Researcher: How does a small helical binder cover a leucine-rich helix and a neighbouring stretch of valines and acidic residues, while giving partners to the polar groups it buries? The target is a ribosomal protein L7/L12 C-terminal domain-containing protein.

Target sequence: MGKWFDQAREIERLQRENQRLLALVTQLKACLGEEGLGEEGLGEEVSNVDVFGVSAEERQLVAAGRKVEAIKAYRERTRTDLVTAKNAIDSIS

Starting minibinder: DEEIVKAFKKALEGRDKKKSLKGIDRTISKFTKAAKSAKSPAEKIRILRMQRGILEVIVDFLASP

The two are predicted to dock like this:
Amino acid sequence: MGKWFDQAREIERLQRENQRLLALVTQLKACLGEEGLGEEGLGEEVSNVDVFGVSAEERQLVAAGRKVEAIKAYRERTRTDLVTAKNAIDSIS
Amino acid sequence: DEEIVKAFKKALEGRDKKKSLKGIDRTISKFTKAAKSAKSPAEKIRILRMQRGILEVIVDFLASP
Repeated sequence: MGKWFDQAREIERLQRENQRLLALVTQLKACLGEEGLGEEGLGEEVSNVDVFGVSAEERQLVAAGRKVEAIKAYRERTRTDLVTAKNAIDSIS
Repeated sequence: DEEIVKAFKKALEGRDKKKSLKGIDRTISKFTKAAKSAKSPAEKIRILRMQRGILEVIVDFLASP
């Protein structure tokens, strides 16, 4: 029974922590000057960080051009629906 | 999850701070969207913990000399 309440408390705690960190990021960006605007694409590699936790094996399948197999492997490993698995694999393609 | 945060840290090494801002913003947005789309509390916690680690790396990167 405590699992549900413990999870809700942990979510709230993490959300508060992340909000504080986001505020700090915003302050640090302001310190860099707004003239930099960040319009060029060199930051694209950082945006490719996989929030869905794609495994090394799935990454290798994608690198080999075997995207459908990577989606199936992700789905089987994580027990997620097809749309979620496709989004996860697309995020690293 | 720790490997993903380490990989993100390595991806930022040597990059120009101002040129990285757009990619940093996109990464933050992806985690925010993923957390909102989580299908279970356990998945949401996992995503939020990863977001915390990513944000800590971003702070260290932007605050570094």

Modeller: All structures and binding effects here are computed, not observed. Each round starts from the best design so far and is compared with it.

Researcher: True or false: p.Met50Ile/p.Gln51Leu, in the binder's third helix, weakens binding.

Modeller: False; predicted binding barely shifts. Met50 only grazes target Val51, and Ile50 finds no steady partner. Leu51 still packs against target Asn18 but cannot make glutamine's hydrogen bond, so that bond seems dispensable. Neither substitution is kept.

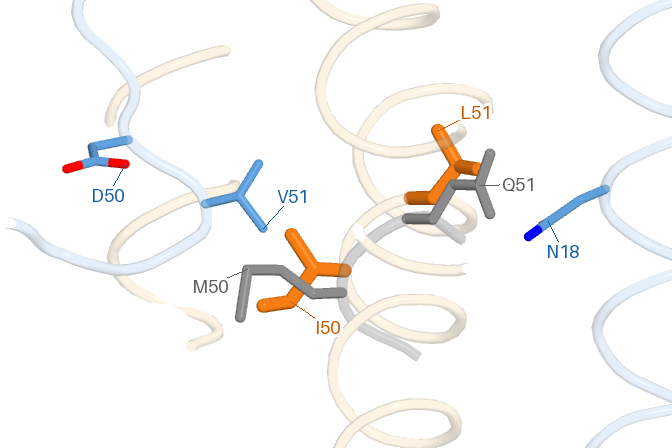
Substitutions p.Met50Ile/p.Gln51Leu near target Asn18 and Val51, with old side chains gray, new ones orange and target residues blue. Here and below, any dashes link polar atoms that lie close in one sampled model; the discussion ignores those that don't recur across predictions.

Researcher: Would I regret ordering p.Met50Asn/p.Leu55Met?

Modeller: No, predicted binding improves, and both are kept. Asn50 hydrogen-bonds to the backbone of target Val51 and Phe52, while Met55 retains leucine's contacts with target Asn18, Leu21 and Leu22. An amide satisfying exposed loop backbone is the likelier explanation, though neither substitution is tried alone.

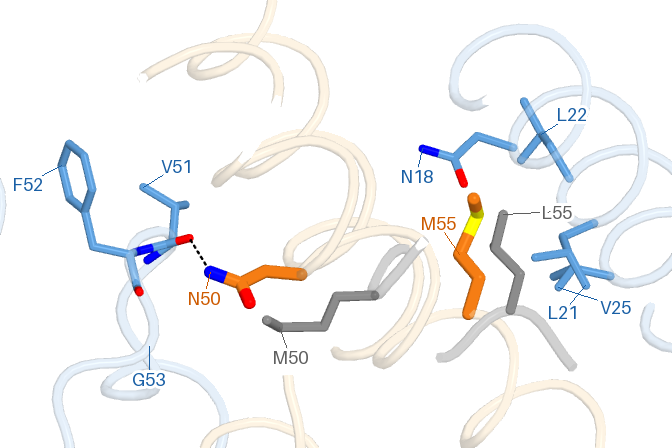
Substitutions p.Met50Asn/p.Leu55Met with target Asn18, Leu21, Leu22, Val51 and Phe52.

Researcher: Quick sanity check on p.Ser20Thr/p.Gly23Ala in the second helix: gain, loss or wash?

Modeller: A predicted wash. Thr20 only brushes target Leu42, where serine has no steady contact. Unlike glycine, Ala23 packs against target Leu42 and Val46, but binder Lys18 loses a salt bridge to target Glu35. Neither is kept.

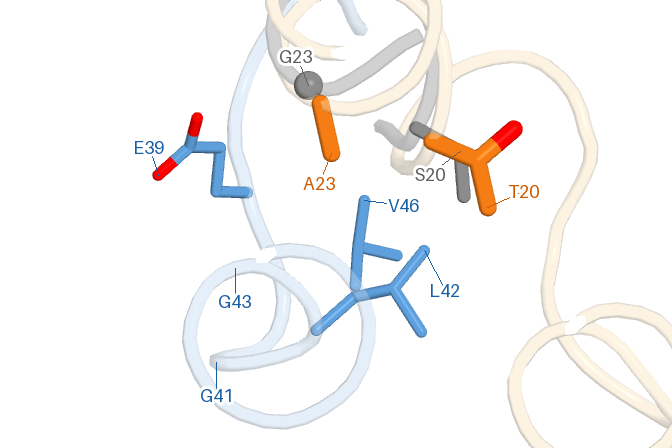
Substitutions p.Ser20Thr/p.Gly23Ala beside target Leu42 and Val46.

Researcher: Hypothetically, would p.Ile4Ala/p.Lys19Leu/p.Ser20Met make binding worse or better?

Modeller: Better, in the prediction, and all three carry forward. Leu19 packs against target Leu42, which lysine only skims, and Met20 reaches target Gly43. In the first helix, Ala4 gives up most of isoleucine's contact with target Val49 and Gly53. Longer or greasier side chains may cover the Leu42 loop better, but the credit cannot be divided.

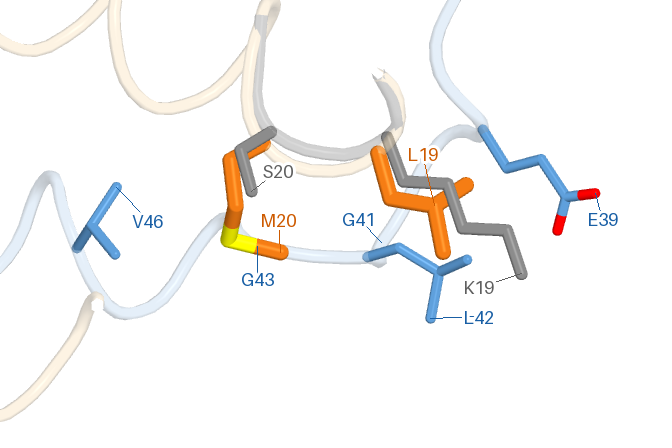
Substitutions p.Lys19Leu/p.Ser20Met near target Leu42 and Gly43.

Researcher: True or false: p.Lys30Ala/p.Asn50Ile weakens binding.

Modeller: True, predicted binding falls sharply, so both are dropped. Lys30 hydrogen-bonds to the backbone of target Ser47 and Val49, and Asn50 to that of Val51 and Phe52. Neither replacement side chain can hydrogen-bond, and the binder shifts position. Those bonds probably hold it in register.

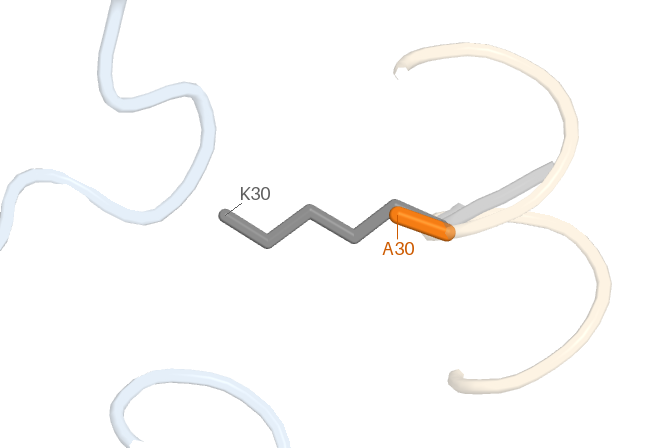
Substitution p.Lys30Ala, with the old binder laid onto the new pose and no target residue close enough to draw.

Researcher: Is p.Lys22Gln/p.Met55Ile/p.Val59Met an order I'd regret?

Modeller: Probably; modelled binding gets much worse, and none is kept. Gln22 loses lysine's salt bridge to target Glu40. Branched Ile55 trades target Leu22 for Asn18, while Met59 adds target Leu21 and Val25 to valine's Leu24 and Leu28. Lost charge pairing or a poorer fit on the helix could be responsible.

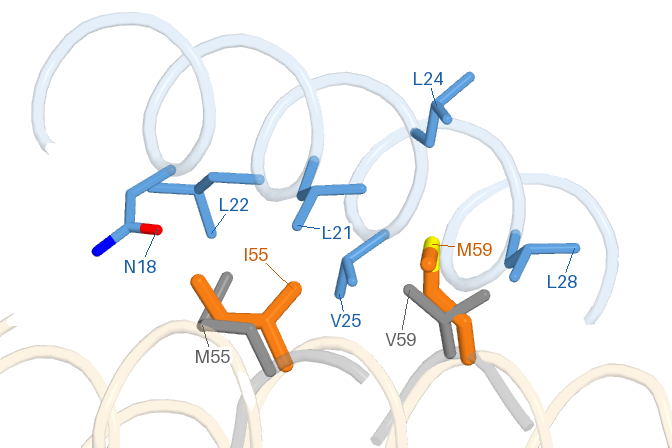
Substitutions p.Met55Ile/p.Val59Met against target Leu21, Leu22, Leu24 and Leu28.

Researcher: Gain, loss or wash for p.Glu3Asp/p.Glu43Ala?

Modeller: A large predicted loss, so neither stays. Glu43, in the third helix, packs against target Phe52 and Thr84, hydrogen-bonds to Asn87, and bonds to Thr84 through its backbone. Alanine barely reaches that patch. Shorter Asp3 also lets go of target Gly53 and Ser55, so both may suffer from reduced reach.

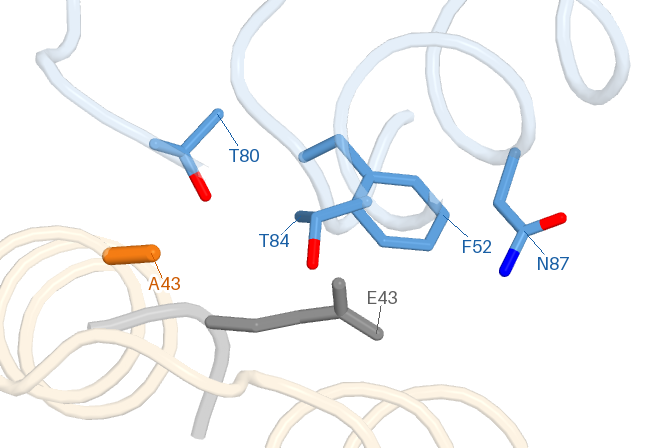
Substitution p.Glu43Ala near target Phe52, Thr84 and Asn87.

Researcher: Would p.Arg15Met/p.Ala42Lys/p.Glu43Arg make binding worse or better?

Modeller: Much worse, as modelled; all are discarded. In a binder loop, Met15 forfeits arginine's salt bridge to target Glu45. Lys42, like alanine, is only marginally in contact, and Arg43 holds none of glutamate's partners. Length alone apparently cannot replace glutamate's ability to accept hydrogen bonds.

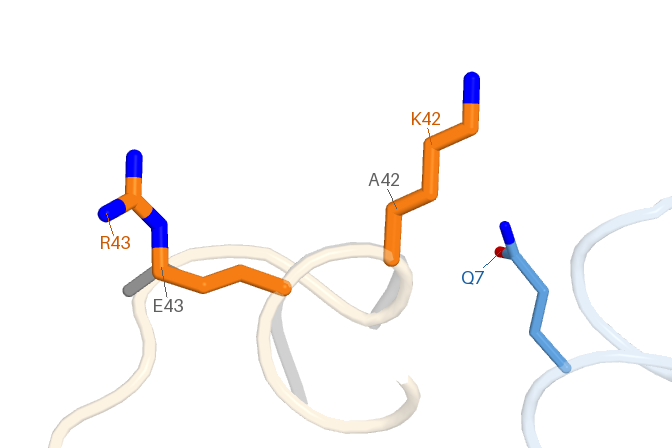
Substitutions p.Ala42Lys/p.Glu43Arg with target Gln7, the old binder laid onto the new pose.

Researcher: True or false: p.Gly23Ala/p.Gln51Met weakens binding.

Modeller: False; the prediction hardly moves, and neither is adopted. Ala23 firms up glycine's faint contact with target Gly43 and Val46, while binder Arg26 loses its salt bridge to target Glu44. Met51 packs against target Asn18 without glutamine's hydrogen bond, again suggesting that packing suffices there.

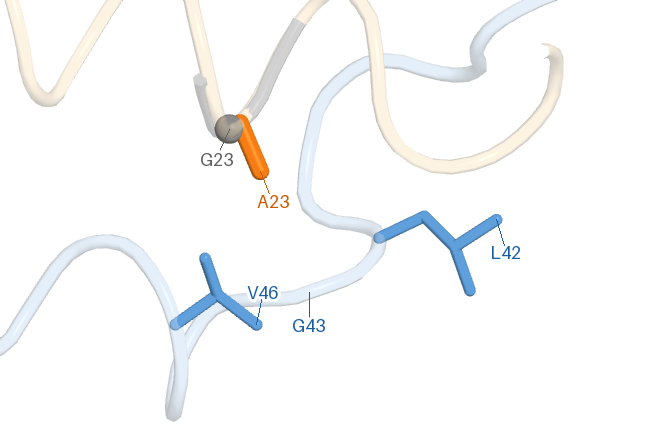
Substitution p.Gly23Ala beside target Leu42, Gly43 and Val46.

Researcher: Would I regret p.Thr27Ile/p.Ile58Asp?

Modeller: Probably; predicted binding is far weaker, and both are dropped. Thr27 loses its hydrogen bond to the backbone of target Val46, and Ile27 meets target Val51 and Phe52 in a shifted pose. Asp58 abandons isoleucine's partner, target Val25. Burying a carboxylate against valine is costly, which may encourage the shift.

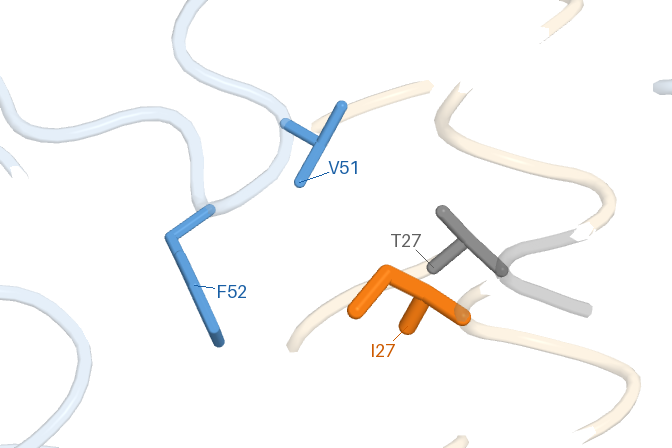
Substitution p.Thr27Ile with target Val51 and Phe52, the old binder laid onto the new pose.

Researcher: Quick check on p.Lys17Phe/p.Arg52Ala: gain, loss or wash?

Modeller: A heavy predicted loss, with the binder displaced, so neither is kept. Lys17 packs against target Leu32, which Phe17 scarcely reaches. Arg52 lies against target Leu14 and forms a salt bridge with Glu17; alanine keeps only the backbone hydrogen bond to target Asn18. Arginine's combination of chain and charge plausibly outweighs its proximity to target Arg13.

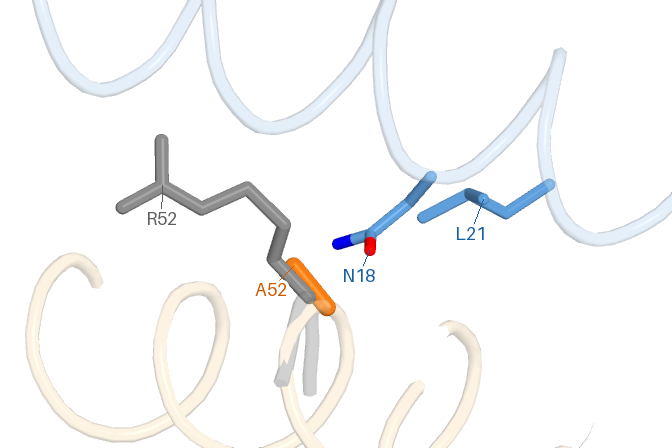
Substitution p.Arg52Ala with target Asn18 and Leu21, the old binder laid onto the new pose.

Researcher: Hypothetically, is binding worse or better with p.Glu3Asp/p.Arg26His?

Modeller: Worse, by prediction, and neither stays. Arg26 forms salt bridges with target Glu40 and Glu44, whereas shorter, mostly neutral histidine just rests against target Ser47. That acidic stretch seems to favor a long cation, although Asp3 also loosens contact with target Gly53 and Ser55.

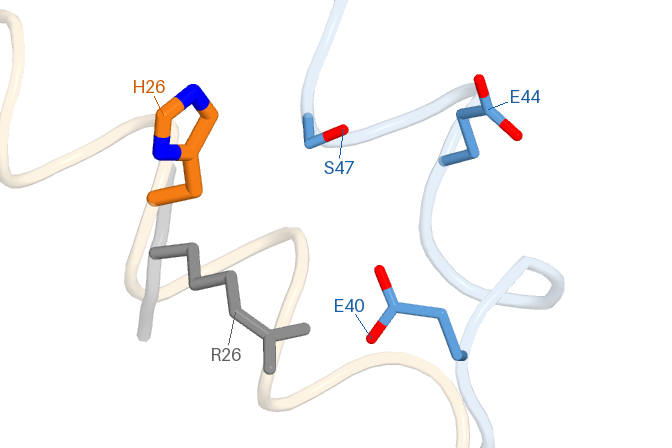
Substitution p.Arg26His near target Glu40, Glu44 and Ser47.

Researcher: True or false: p.Ile45Val/p.Ala63Phe weakens binding.

Modeller: True, and the predicted drop is large; both are rejected. Near opposite ends of the third helix, Val45 keeps target Glu10 and Ile11 but loses Gln7, and Phe63 meets only target Leu28, as alanine does. These modest contact changes don't explain so large a drop.

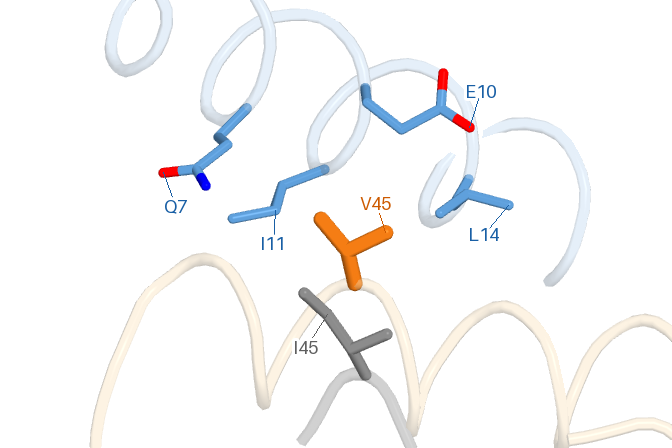
Substitution p.Ile45Val against target Gln7, Glu10 and Ile11.

Researcher: Is p.Glu3Pro/p.Leu21Ile something I'd regret ordering?

Modeller: No, modelled binding improves, and both carry forward. Pro3 keeps target Ser55 and exchanges Gly53 for Arg77; proline is often comfortable at a helix's start, and evidently no acid is required here. Binder Ile21 adds target Lys29 and Leu37 to leucine's contact with Leu32. Either packing change could account for the gain.

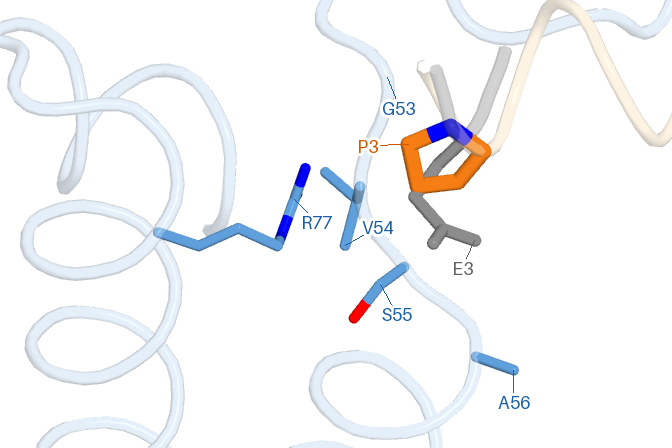
Substitution p.Glu3Pro near target Gly53, Ser55 and Arg77.

Researcher: Sanity check on p.Lys30Gln/p.Phe31Leu: gain, loss or wash?

Modeller: Loss, a large one in the prediction, so neither is retained. Gln30 bonds to the backbone of target Ser91, leaving lysine's backbone partners Ser47 and Val49. Leu31 keeps target Val51 but lacks the ring's contact with Val49. As with Ala30, losing lysine's hold on this stretch may be the problem.

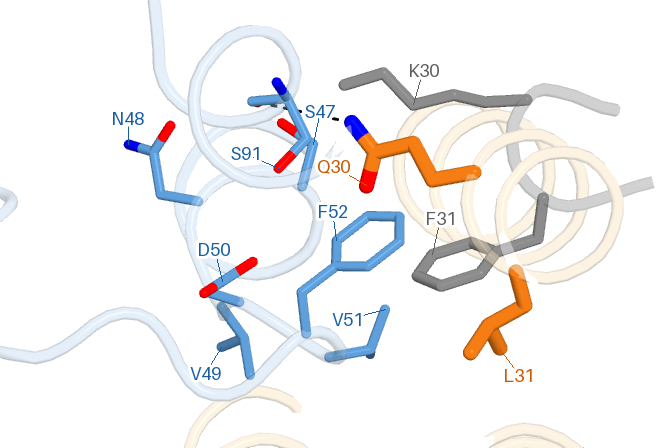
Substitutions p.Lys30Gln/p.Phe31Leu with target Ser47, Val49, Val51 and Ser91.

Researcher: Would p.Ile47Asn/p.Val59Ile leave binding worse or better?

Modeller: Far worse, as computed; both are dropped. Polar Asn47 loses isoleucine's packing against target Val51. Ile59 spreads beyond target Leu24 and Leu28 to Leu21 and Val25, as Met59 does. Both enlargements accompany large losses, hinting at crowding, but neither is isolated.

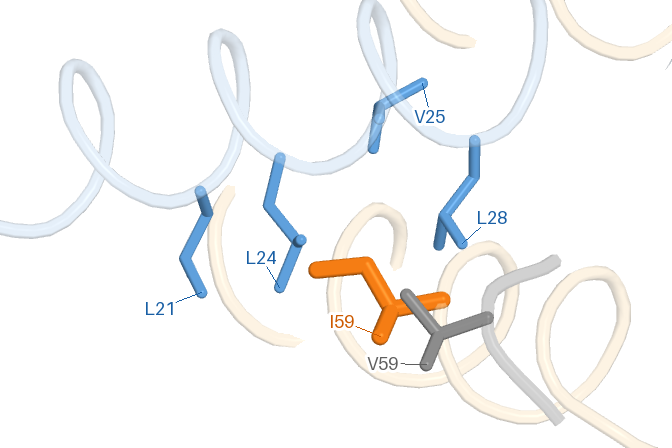
Substitution p.Val59Ile against target Leu21, Leu24, Val25 and Leu28.

Researcher: True or false: p.Ala4Glu/p.Glu43Arg weakens binding.

Modeller: True, predicted binding is much weaker, and neither stays. Glu4 packs against target Val49 and Gly53, which alanine only brushes, and gains a salt bridge to target Arg59. Arg43 touches target Phe52 but loses the hydrogen bonds to Thr84 and Asn87. Every replacement of binder Glu43 accompanies a large loss, making it the main suspect.

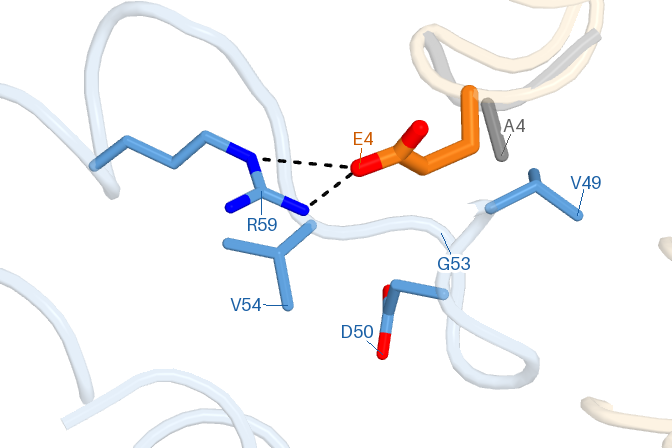
Substitution p.Ala4Glu near target Val49, Gly53 and Arg59.

Researcher: Which design is best overall?

Modeller: The one carrying p.Glu3Pro/p.Ile4Ala/p.Lys19Leu/p.Ser20Met/p.Leu21Ile/p.Met50Asn/p.Leu55Met. It is predicted to bind far better than the starting design, with a confidently modelled interface.

Final sequence: DEPAVKAFKKALEGRDKKLMIKGIDRTISKFTKAAKSAKSPAEKIRILRNQRGIMEVIVDFLASP

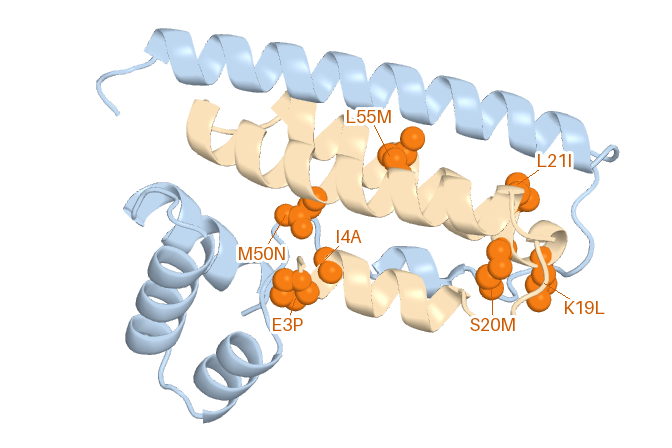
The whole final complex, target pale blue and binder pale orange, with side chains that differ from the start as orange spheres.

Researcher: What does this target want from a binder?

Modeller: Along the target's long helix, from Ile11 to Leu32, the predictions favor fitted hydrophobic side chains: binder Ile45, Leu48, Met55, Ile58, Val59 and Ile21. Around target Val49 and Val51 they favor binder Phe31 and Ile47 for packing, with Lys30 and Asn50 bonding to backbone. Binder Leu19 and Met20 cover the Leu42 loop.

They also favor binder Glu43 facing target Thr84 and Asn87, and long cations at binder positions 15, 26 and 52 opposite glutamates. Binder positions 23 and 51 appear more tolerant.

The predictions argue against removing backbone hydrogen bonds, breaking those salt bridges, putting polar groups against the target's valines, or enlarging binder positions 59 and 63. Since the substitutions come in groups, each single-position preference remains an inference.